# Shaping a minibinder against a BLUF domain-containing protein

The target is a BLUF domain-containing protein from Sphingomonas parva.

Target sequence: MLSETLLRKRHEGKTRTASGWRRPEEGTTLKTLLFVSASRIERTEEAEQLRAIVAAGRRRNASLGVYSALVAARGHFGEVVDGPEDHVDAVMATIAGDPRHERVKVVLEQTVAGAPPRPGMDLVYSGGSLYVARYITPLIELDRGARDQAELASQLLYMIRELARACPS

Starting binder: MDPELRELLESVLEILRRGDGSKDEVSDALLEIMFKFPGEDRARAARLVRAVMSQDPDGPFDRDEIIRHIEEALAES

Co-folded model of the target and the binder:
């Protein structure tokens, strides 16, 4: 109730800066980036380490106006990163250097139109699903630019975004 | 709700009620179901996937919770 009231007052033509992040001006280039990688996290540590990744990612993304959504399946990661182009690139540089994974490969990268995302990070799937892993494992192995890569990357992007939209809370 | 979705969810429900299917097997089934349907039916199945995923990874699989979620989805339709 109170949060709805605050949101309604926002539409009265006034914009408030939140935590040092500002909504990008019209004309800011937005980027969607999808990467896959092989996890270096031991199975017995996975739940704790994934919670830590998400907590740190939420803080980082909030300060940069970036949204990301992570899937983790059978020792592999897939992640979508959305936001202002320069900020997505900065987040990706941090992710690429994270020792908790290896063989990091950007499989889709595109300029996008529309409104910037609400900043944050979600872990949208974690588990032993062979179904989820089927979208990720071939992407790690395929050559850059292969036709199968583009189709698989599009399918993985779609899956991650549908799971992200289905937030239960 | 698409009648085919109802039939598939009832099948998952029966498996769960028998005490069959691991957490990963149920997640796989619900993901497969999710991608068979468009629109609101896809969103329904995705919420069930997320409900399984929201359980404590260190705890036992709470089948009764997922059963309740499926029953609620079936009753809404």
């Amino acid at each position: 109730m109170l949060s709805e009231t605050l949101l309604r007052k926002r539409h009265e033509g006034k914009t408030r800066t939140a935590s040092g992040w500002r909504r990008p001006e019209e004309g800011t280039t937005l980027k969607t980036l999808l990467f896959v990688s092989a996890s270096r996290i031991e199975r017995t540590e996975e739940a704790e380490q994934l919670r830590a990744i998400v907590a740190a990612g939420r803080r980082r993304n909030a300060s940069l106006g970036v949204y990301s959504a992570l899937v983790a399946a059978r020792g592999h990661f897939g992640e979508v990163v959305d936001g202002p182009e320069d900020h997505v690139d900065a987040v990706m540089a941090t992710i690429a250097g994270d020792p908790r994974h290896e063989r990091v490969k950007v499989v889709l990268e595109q300029t996008v139109a529309g409104a910037p995302p609400r900043p944050g990070m979600d872990l949208v799937y974690s588990g032993g699903s062979l179904y989820v892993a089927r979208y990720i494992t071939p992407l790690i192995e395929l050559d850059r630019g292969a036709r199968d890569q583009a189709e698989l990357a599009s399918q993985l992007l779609y899956m991650i975004r549908e799971l992200a939209r289905a937030c239960p809370s | 709700m698409d009648p085919e979705l109802r039939e598939l969810l009832e099948s998952v429900l029966e498996i769960l009620r028998r005490g069959d299917g691991s957490k990963d097997e149920v997640s796989d089934a619900l993901l497969e179901i999710m991608f068979k349907f468009p629109g609101e039916d896809r969103a329904r199945a995705a919420r069930l996937v997320r409900a399984v995923m929201s359980q404590d990874p260190d705890g036992p699989f709470d089948r009764d919770e997922i059963i309740r979620h499926i029953e609620e989805a079936l009753a809404e339709s």

All structures and outcomes here are computed predictions, and none has been tested by experiment.

## The binder's second and third helices

Our template, the best design so far, is the starting binder. It has no reliable placement on the target, so its residues have no known partners. Is predicted binding better after L31V+R42F+M53W, which alters helices 2 and 3? No, it's worse. The variant is also unplaced, leaving no contacts to explain why.

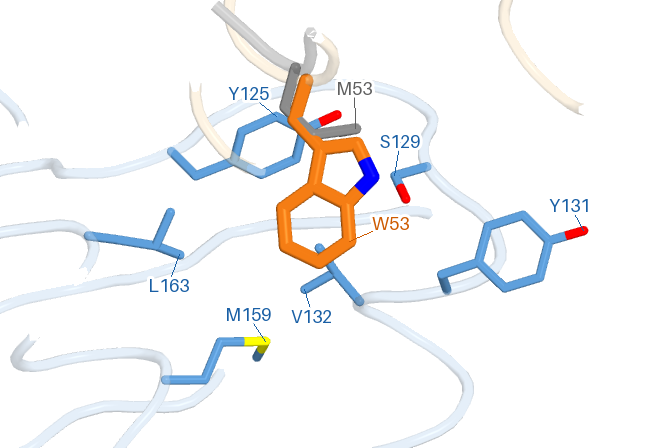
M53W near target Tyr125, Tyr131 and Leu163, with the old binder laid onto the new pose, the old side chain gray, the new one orange and target residues blue. Each close-up shows one of several predicted models, with close polar atoms joined by dashes; the text goes by what most predictions agree on, which may be fewer bonds.

What would you expect from D24N+L31F, which removes a charge and adds a ring in helix 2? Expect weaker binding, likely. No dependable pose emerges.

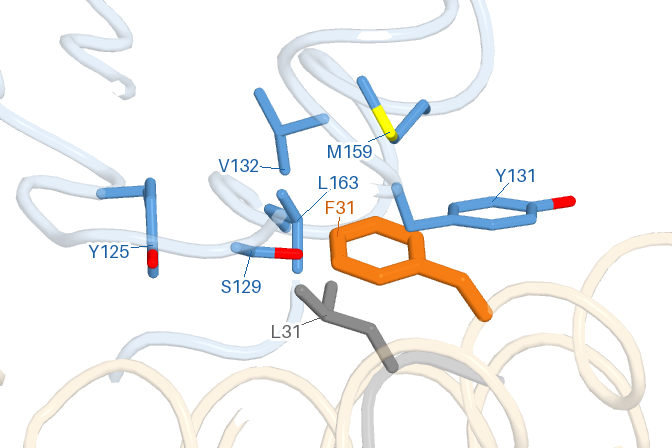
L31F near target Tyr125, Tyr131 and Val132.

D24V+D28I+F35L makes two acids of helix 2 hydrophobic and trims its phenylalanine. Is that favourable or unfavourable? Unfavourable, by prediction. The greasier helix finds no definite site.

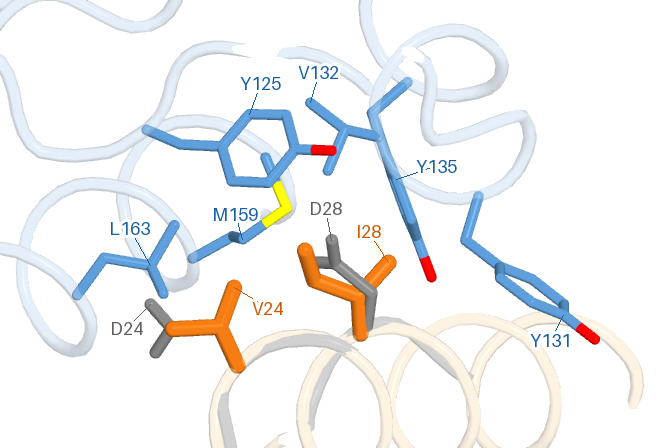
D28I and D24V near target Tyr131, Val132 and Tyr135, with the old binder laid onto the new pose.

M34I+F35A+R50Y takes a ring off helix 2 and puts one on helix 3. Is it an upgrade over the template? No, it's a predicted downgrade, again without a trustworthy pose.

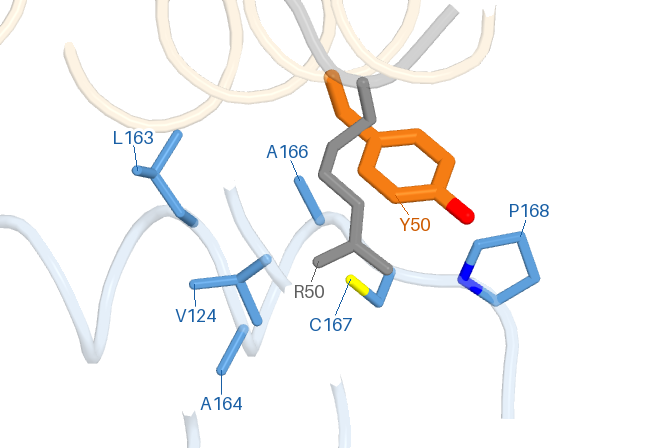
R50Y near target Val124, Leu163 and Ala164.

D28H+R42A removes an acid from helix 2 and a base from helix 3. Is modelled binding stronger or weaker? Weaker. Placement remains uncertain, and so does the cause.

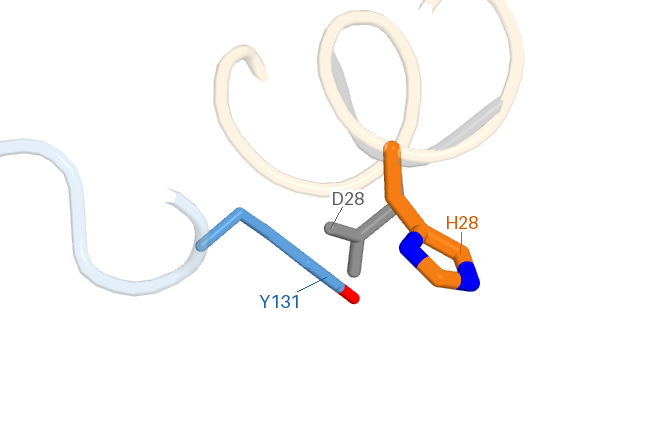
D28H near target Tyr131, with the old binder laid onto the new pose.

## Helix 3 and its neighbours

R50L+D58Q neutralises charges in helix 3 and the following loop. Is predicted binding diminished? Yes, diminished. The variant stays unplaced, and we cannot divide the blame between its substitutions.

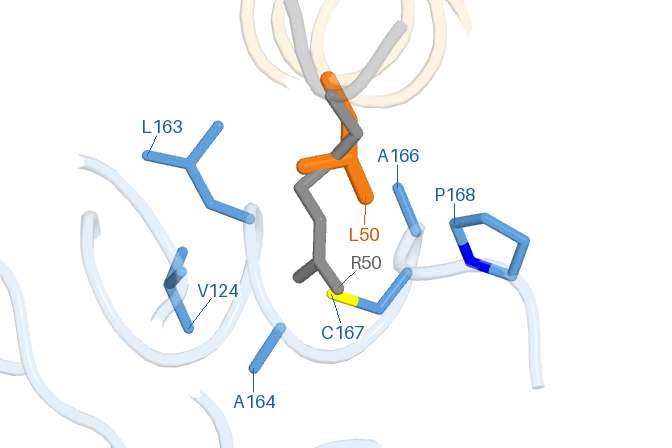
R50L near target Val124, Leu163 and Ala166.

A43I+P57S enlarges a side chain in helix 3 and replaces a rigid loop proline. Is computed binding better? Not better; about unchanged. Binder Ile43 makes no lasting contact and Ser57 only grazes target Ala47. We keep the template.

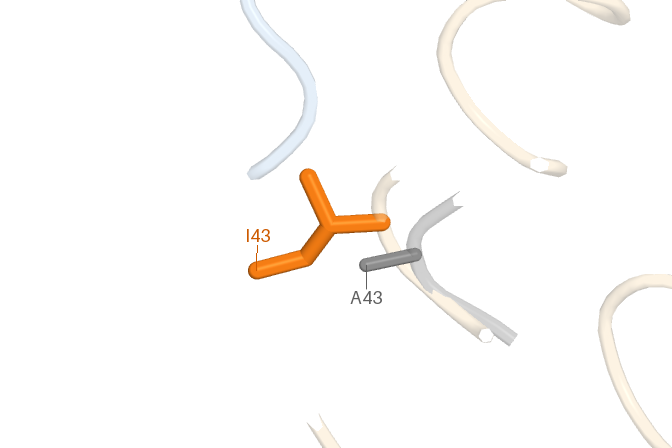
A43I, with no target residue close enough to draw.

D28E+L31V+R50K is conservative, preserving both charges and a hydrophobic side chain. What would you expect? Probably weaker binding. With no settled pose, contacts offer no explanation.

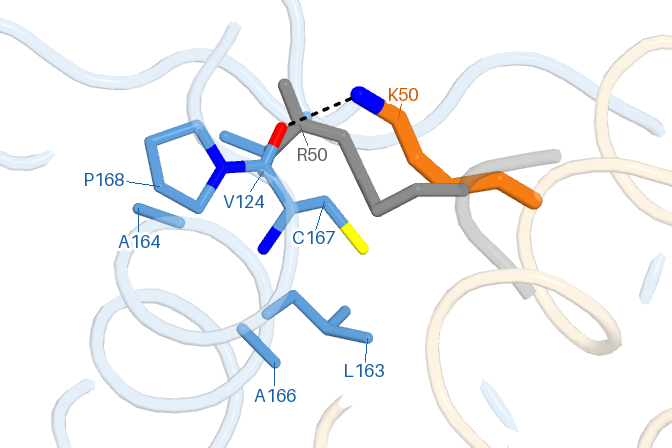
R50K near target Leu163, Ala164 and Ala166.

D28R+F35Y+R50D reverses those same charges and adds a hydroxyl to binder Phe35. Favourable or unfavourable? The prediction is unfavourable, and the binder still has no clear site.

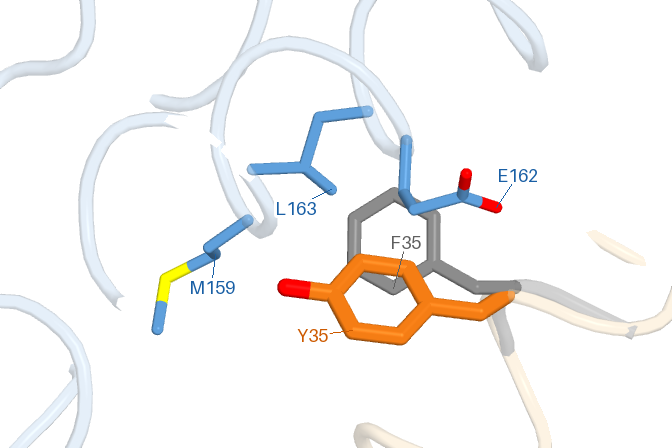
F35Y near target Met159, Glu162 and Leu163, with the old binder laid onto the new pose.

R47I trades a charge in helix 3 for a branched hydrocarbon. Is it an upgrade? No, it's a sideways move in predicted binding. The pose stays unresolved, and the substitution is not kept.

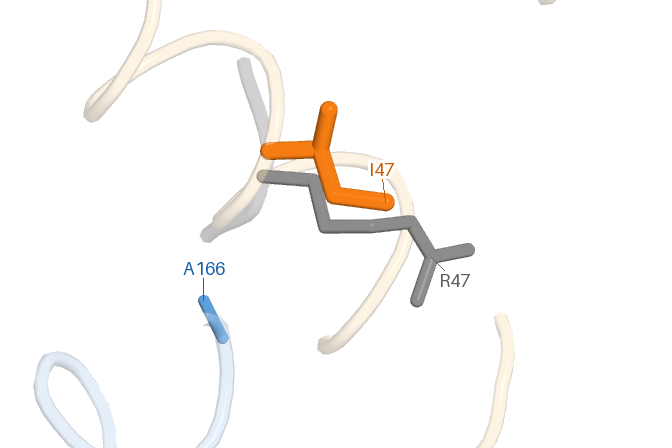
R47I near target Ala166.

D24N+F35Y+D58E makes mild changes in helix 2 and the loop after helix 3. Is computed binding stronger or weaker? Weaker, with no credible placement to show why.

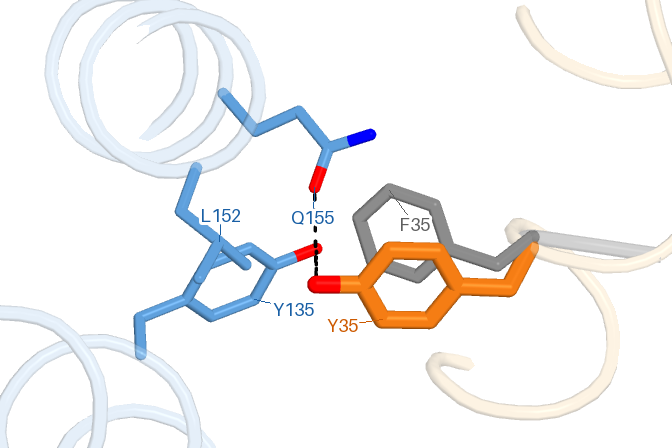
F35Y near target Tyr135, Leu152 and Gln155, with the old binder laid onto the new pose.

P38R+A46R adds arginines to the loop before helix 3 and to the helix itself, replacing residues with no known partners. Is predicted binding diminished? No; it is greatly enhanced, and this variant becomes the template.

The binder now has a defined pose. Its Arg46 forms a salt bridge with Glu162 on a target helix and hydrogen-bonds to that residue's backbone. It also rests against target Arg165, despite their like charges. A long, positive side chain plausibly anchors the binder where alanine could not reach. Binder Arg38 has no persistent contact, but losing the proline could alter the loop, so the gain belongs to the pair.

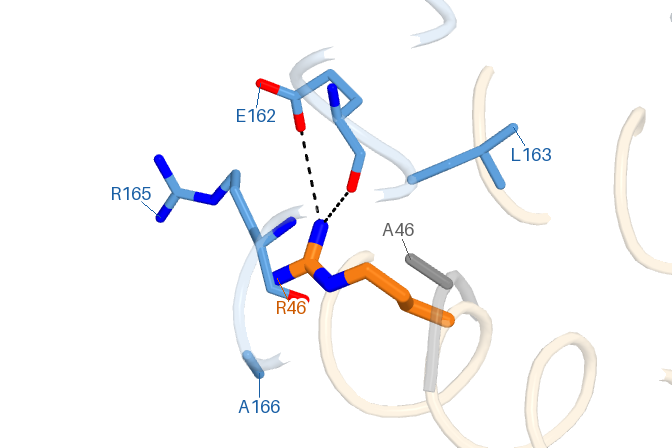
A46R near target Glu162, Leu163 and Arg165.

## The face of helix 2

In the new template, binder Leu31 lies against target Tyr131, while binder Phe35 nestles among target Tyr131, Tyr158, Met159 and Glu162. Is predicted binding better after L31F+F35S? No, it's far worse. The defined pose disappears. Serine probably cannot fill the space the ring occupied, and a larger residue at 31 may add strain, though neither change is tested alone.

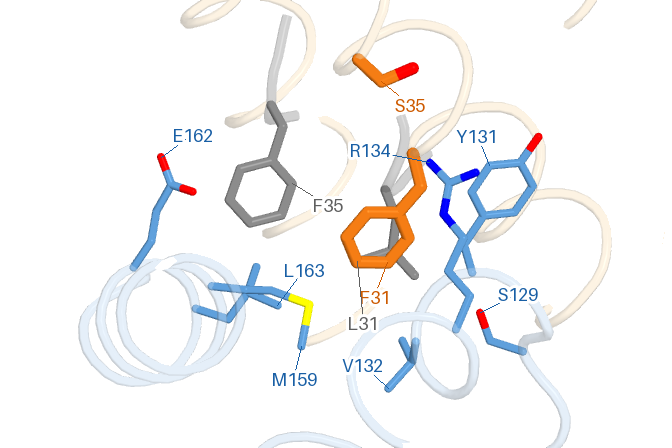
L31F and F35S near target Tyr131, Met159, Glu162 and Leu163.

Binder Asp24 sits against Gly128 in a target loop and hydrogen-bonds to its backbone. Leu31 meets target Tyr131, and binder Asp58 just brushes target Ala47. What would you expect from D24F+L31V+D58T? Expect much weaker binding. Again the pose dissolves. A phenyl ring cannot replace aspartate's hydrogen bond, and valine has less reach than leucine; either could contribute.

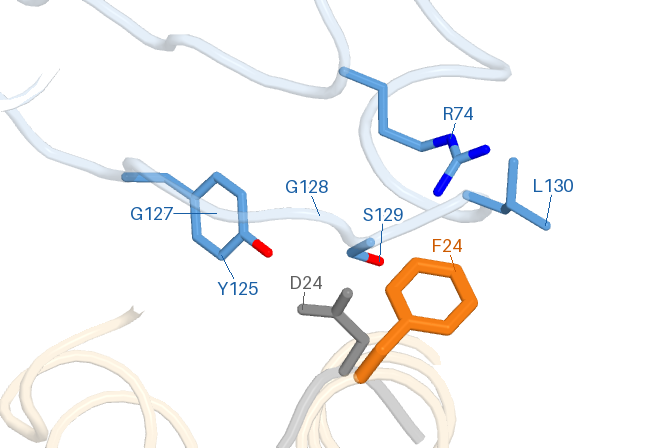
D24F near target Gly127, Gly128 and Ser129.

## Around the rim

Binder Lys23 in helix 2, and Arg47 and Ser54 in helix 3, have no sustained contact with the target. Is K23A+R47H+S54A favourable or unfavourable? Favourable, by prediction, and all three substitutions enter the template. The new residues make no regular contact either, so contacts do not explain the gain. Alanine's preference for helices, or the reduced positive charge, might help.

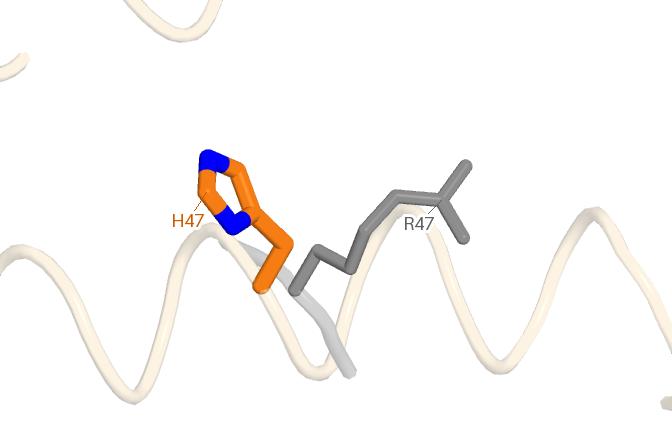
R47H, with no target residue close enough to draw.

In this template, the binder's loop residue Asp58 has no consistent partner. Is D58Q an upgrade? Yes, it's a predicted upgrade, and we carry it forward. Gln58 now leans on Thr44 in a target helix, which a longer, neutral side chain may reach more comfortably.

This substitution stands alone, so it earns the credit. It also appeared in the unsuccessful R50L+D58Q, which suggests that its benefit needs an established pose, Arg50, or both.

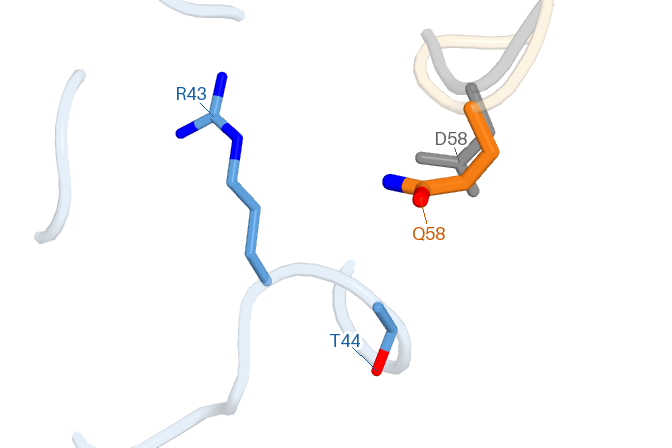
D58Q near target Arg43 and Thr44.

## Binder Leu31 and Arg50

Binder Leu31 rests on target Tyr131, and binder Arg50 hydrogen-bonds to the backbone of target Leu163 and Arg165. Leu8, in binder helix 1, makes no stable contact with the target. With L8E+L31F+R50L, is modelled binding stronger or weaker? Much weaker.

Phe31 spreads across target Tyr125, Ser129, Tyr131, Val132 and Leu163. Leu50 touches target Ala166 but cannot make arginine's hydrogen bonds, and Glu8 stays out of contact. Elsewhere, binder Met34 loses its packing with target Leu163, and binder Arg42 shifts its packing from target Glu162 to Tyr158. The ring may be displacing its neighbours, while Glu8 could unsettle the binder's fold. Touching more of the target need not mean fitting it better.

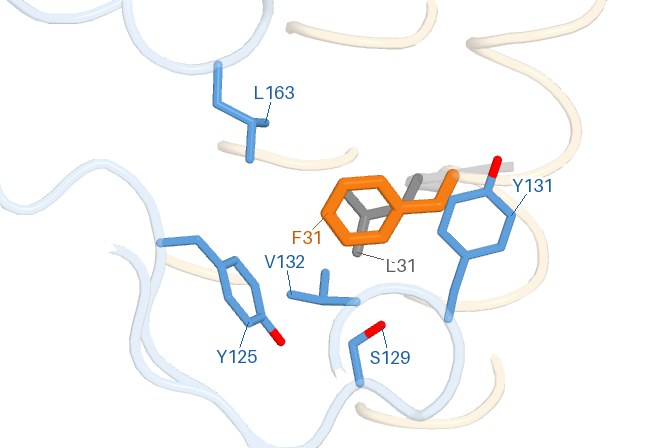
L31F near target Tyr125, Ser129, Tyr131, Val132 and Leu163.

L31F+R50L+E72R changes the same Tyr131 contact and backbone hydrogen bonds, keeps Leu8, and reverses the charge of binder Glu72, a helix 4 residue with no regular partner. Is predicted binding diminished? Yes, severely. No reliable pose survives. Both variants share L31F+R50L, which makes that pair the likely problem, although we cannot separate its members.

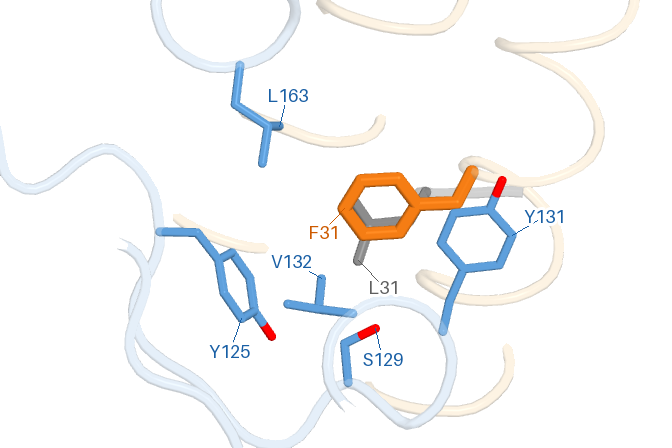
L31F beside target Tyr131, with Tyr125, Val132 and Leu163 nearby.

## What the target wants

The best design carries K23A+P38R+A46R+R47H+S54A+D58Q. It has a confidently modelled interface and far better predicted binding than the starting binder.

Final binder: MDPELRELLESVLEILRRGDGSADEVSDALLEIMFKFRGEDRARARHLVRAVMAQDPQGPFDRDEIIRHIEEALAES

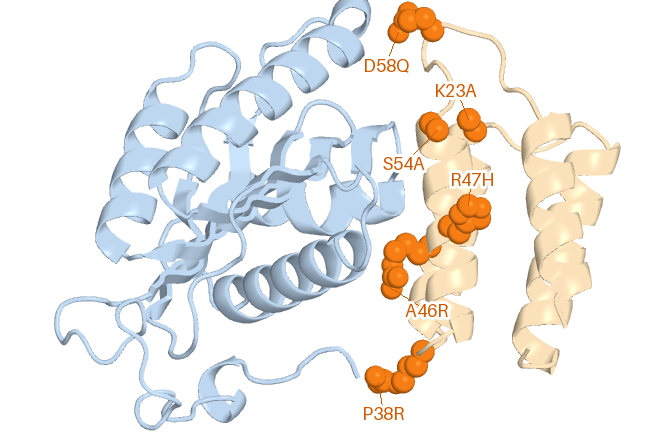
The final complex, with the target pale blue, the binder pale orange and the side chains that differ from the start as orange spheres.

The predictions favor long, positive side chains on binder helix 3. Arg42 and Arg46 form salt bridges with target Glu162, Arg42 also hydrogen-bonds to target Tyr158, and Arg50 binds the backbone of target Leu163 and Arg165.

On helix 2, they favor a hydrophobic patch bordered by small acids. Binder Leu31 and Phe35 cover target Tyr131, with Phe35 extending to Tyr158 and Met159, while Met34 meets target Glu162 and Leu163. Binder Asp24 hydrogen-bonds to the backbone of target Gly128, and Asp28 to Ser129 and the backbone of Leu130 and Tyr131.

Binder Val49 and Met53 add hydrophobic contact with Tyr125 on a target strand, though neither is tested alone. At binder position 58, the predictions favor glutamine over aspartate, within reach of target Thr44.

They argue against resizing Leu31, shrinking Phe35, or replacing Asp24, Asp28, Arg42 or Arg50 with hydrophobic residues. These warnings all come from combined substitutions, so they are firmer for the surface as a whole than for any single position.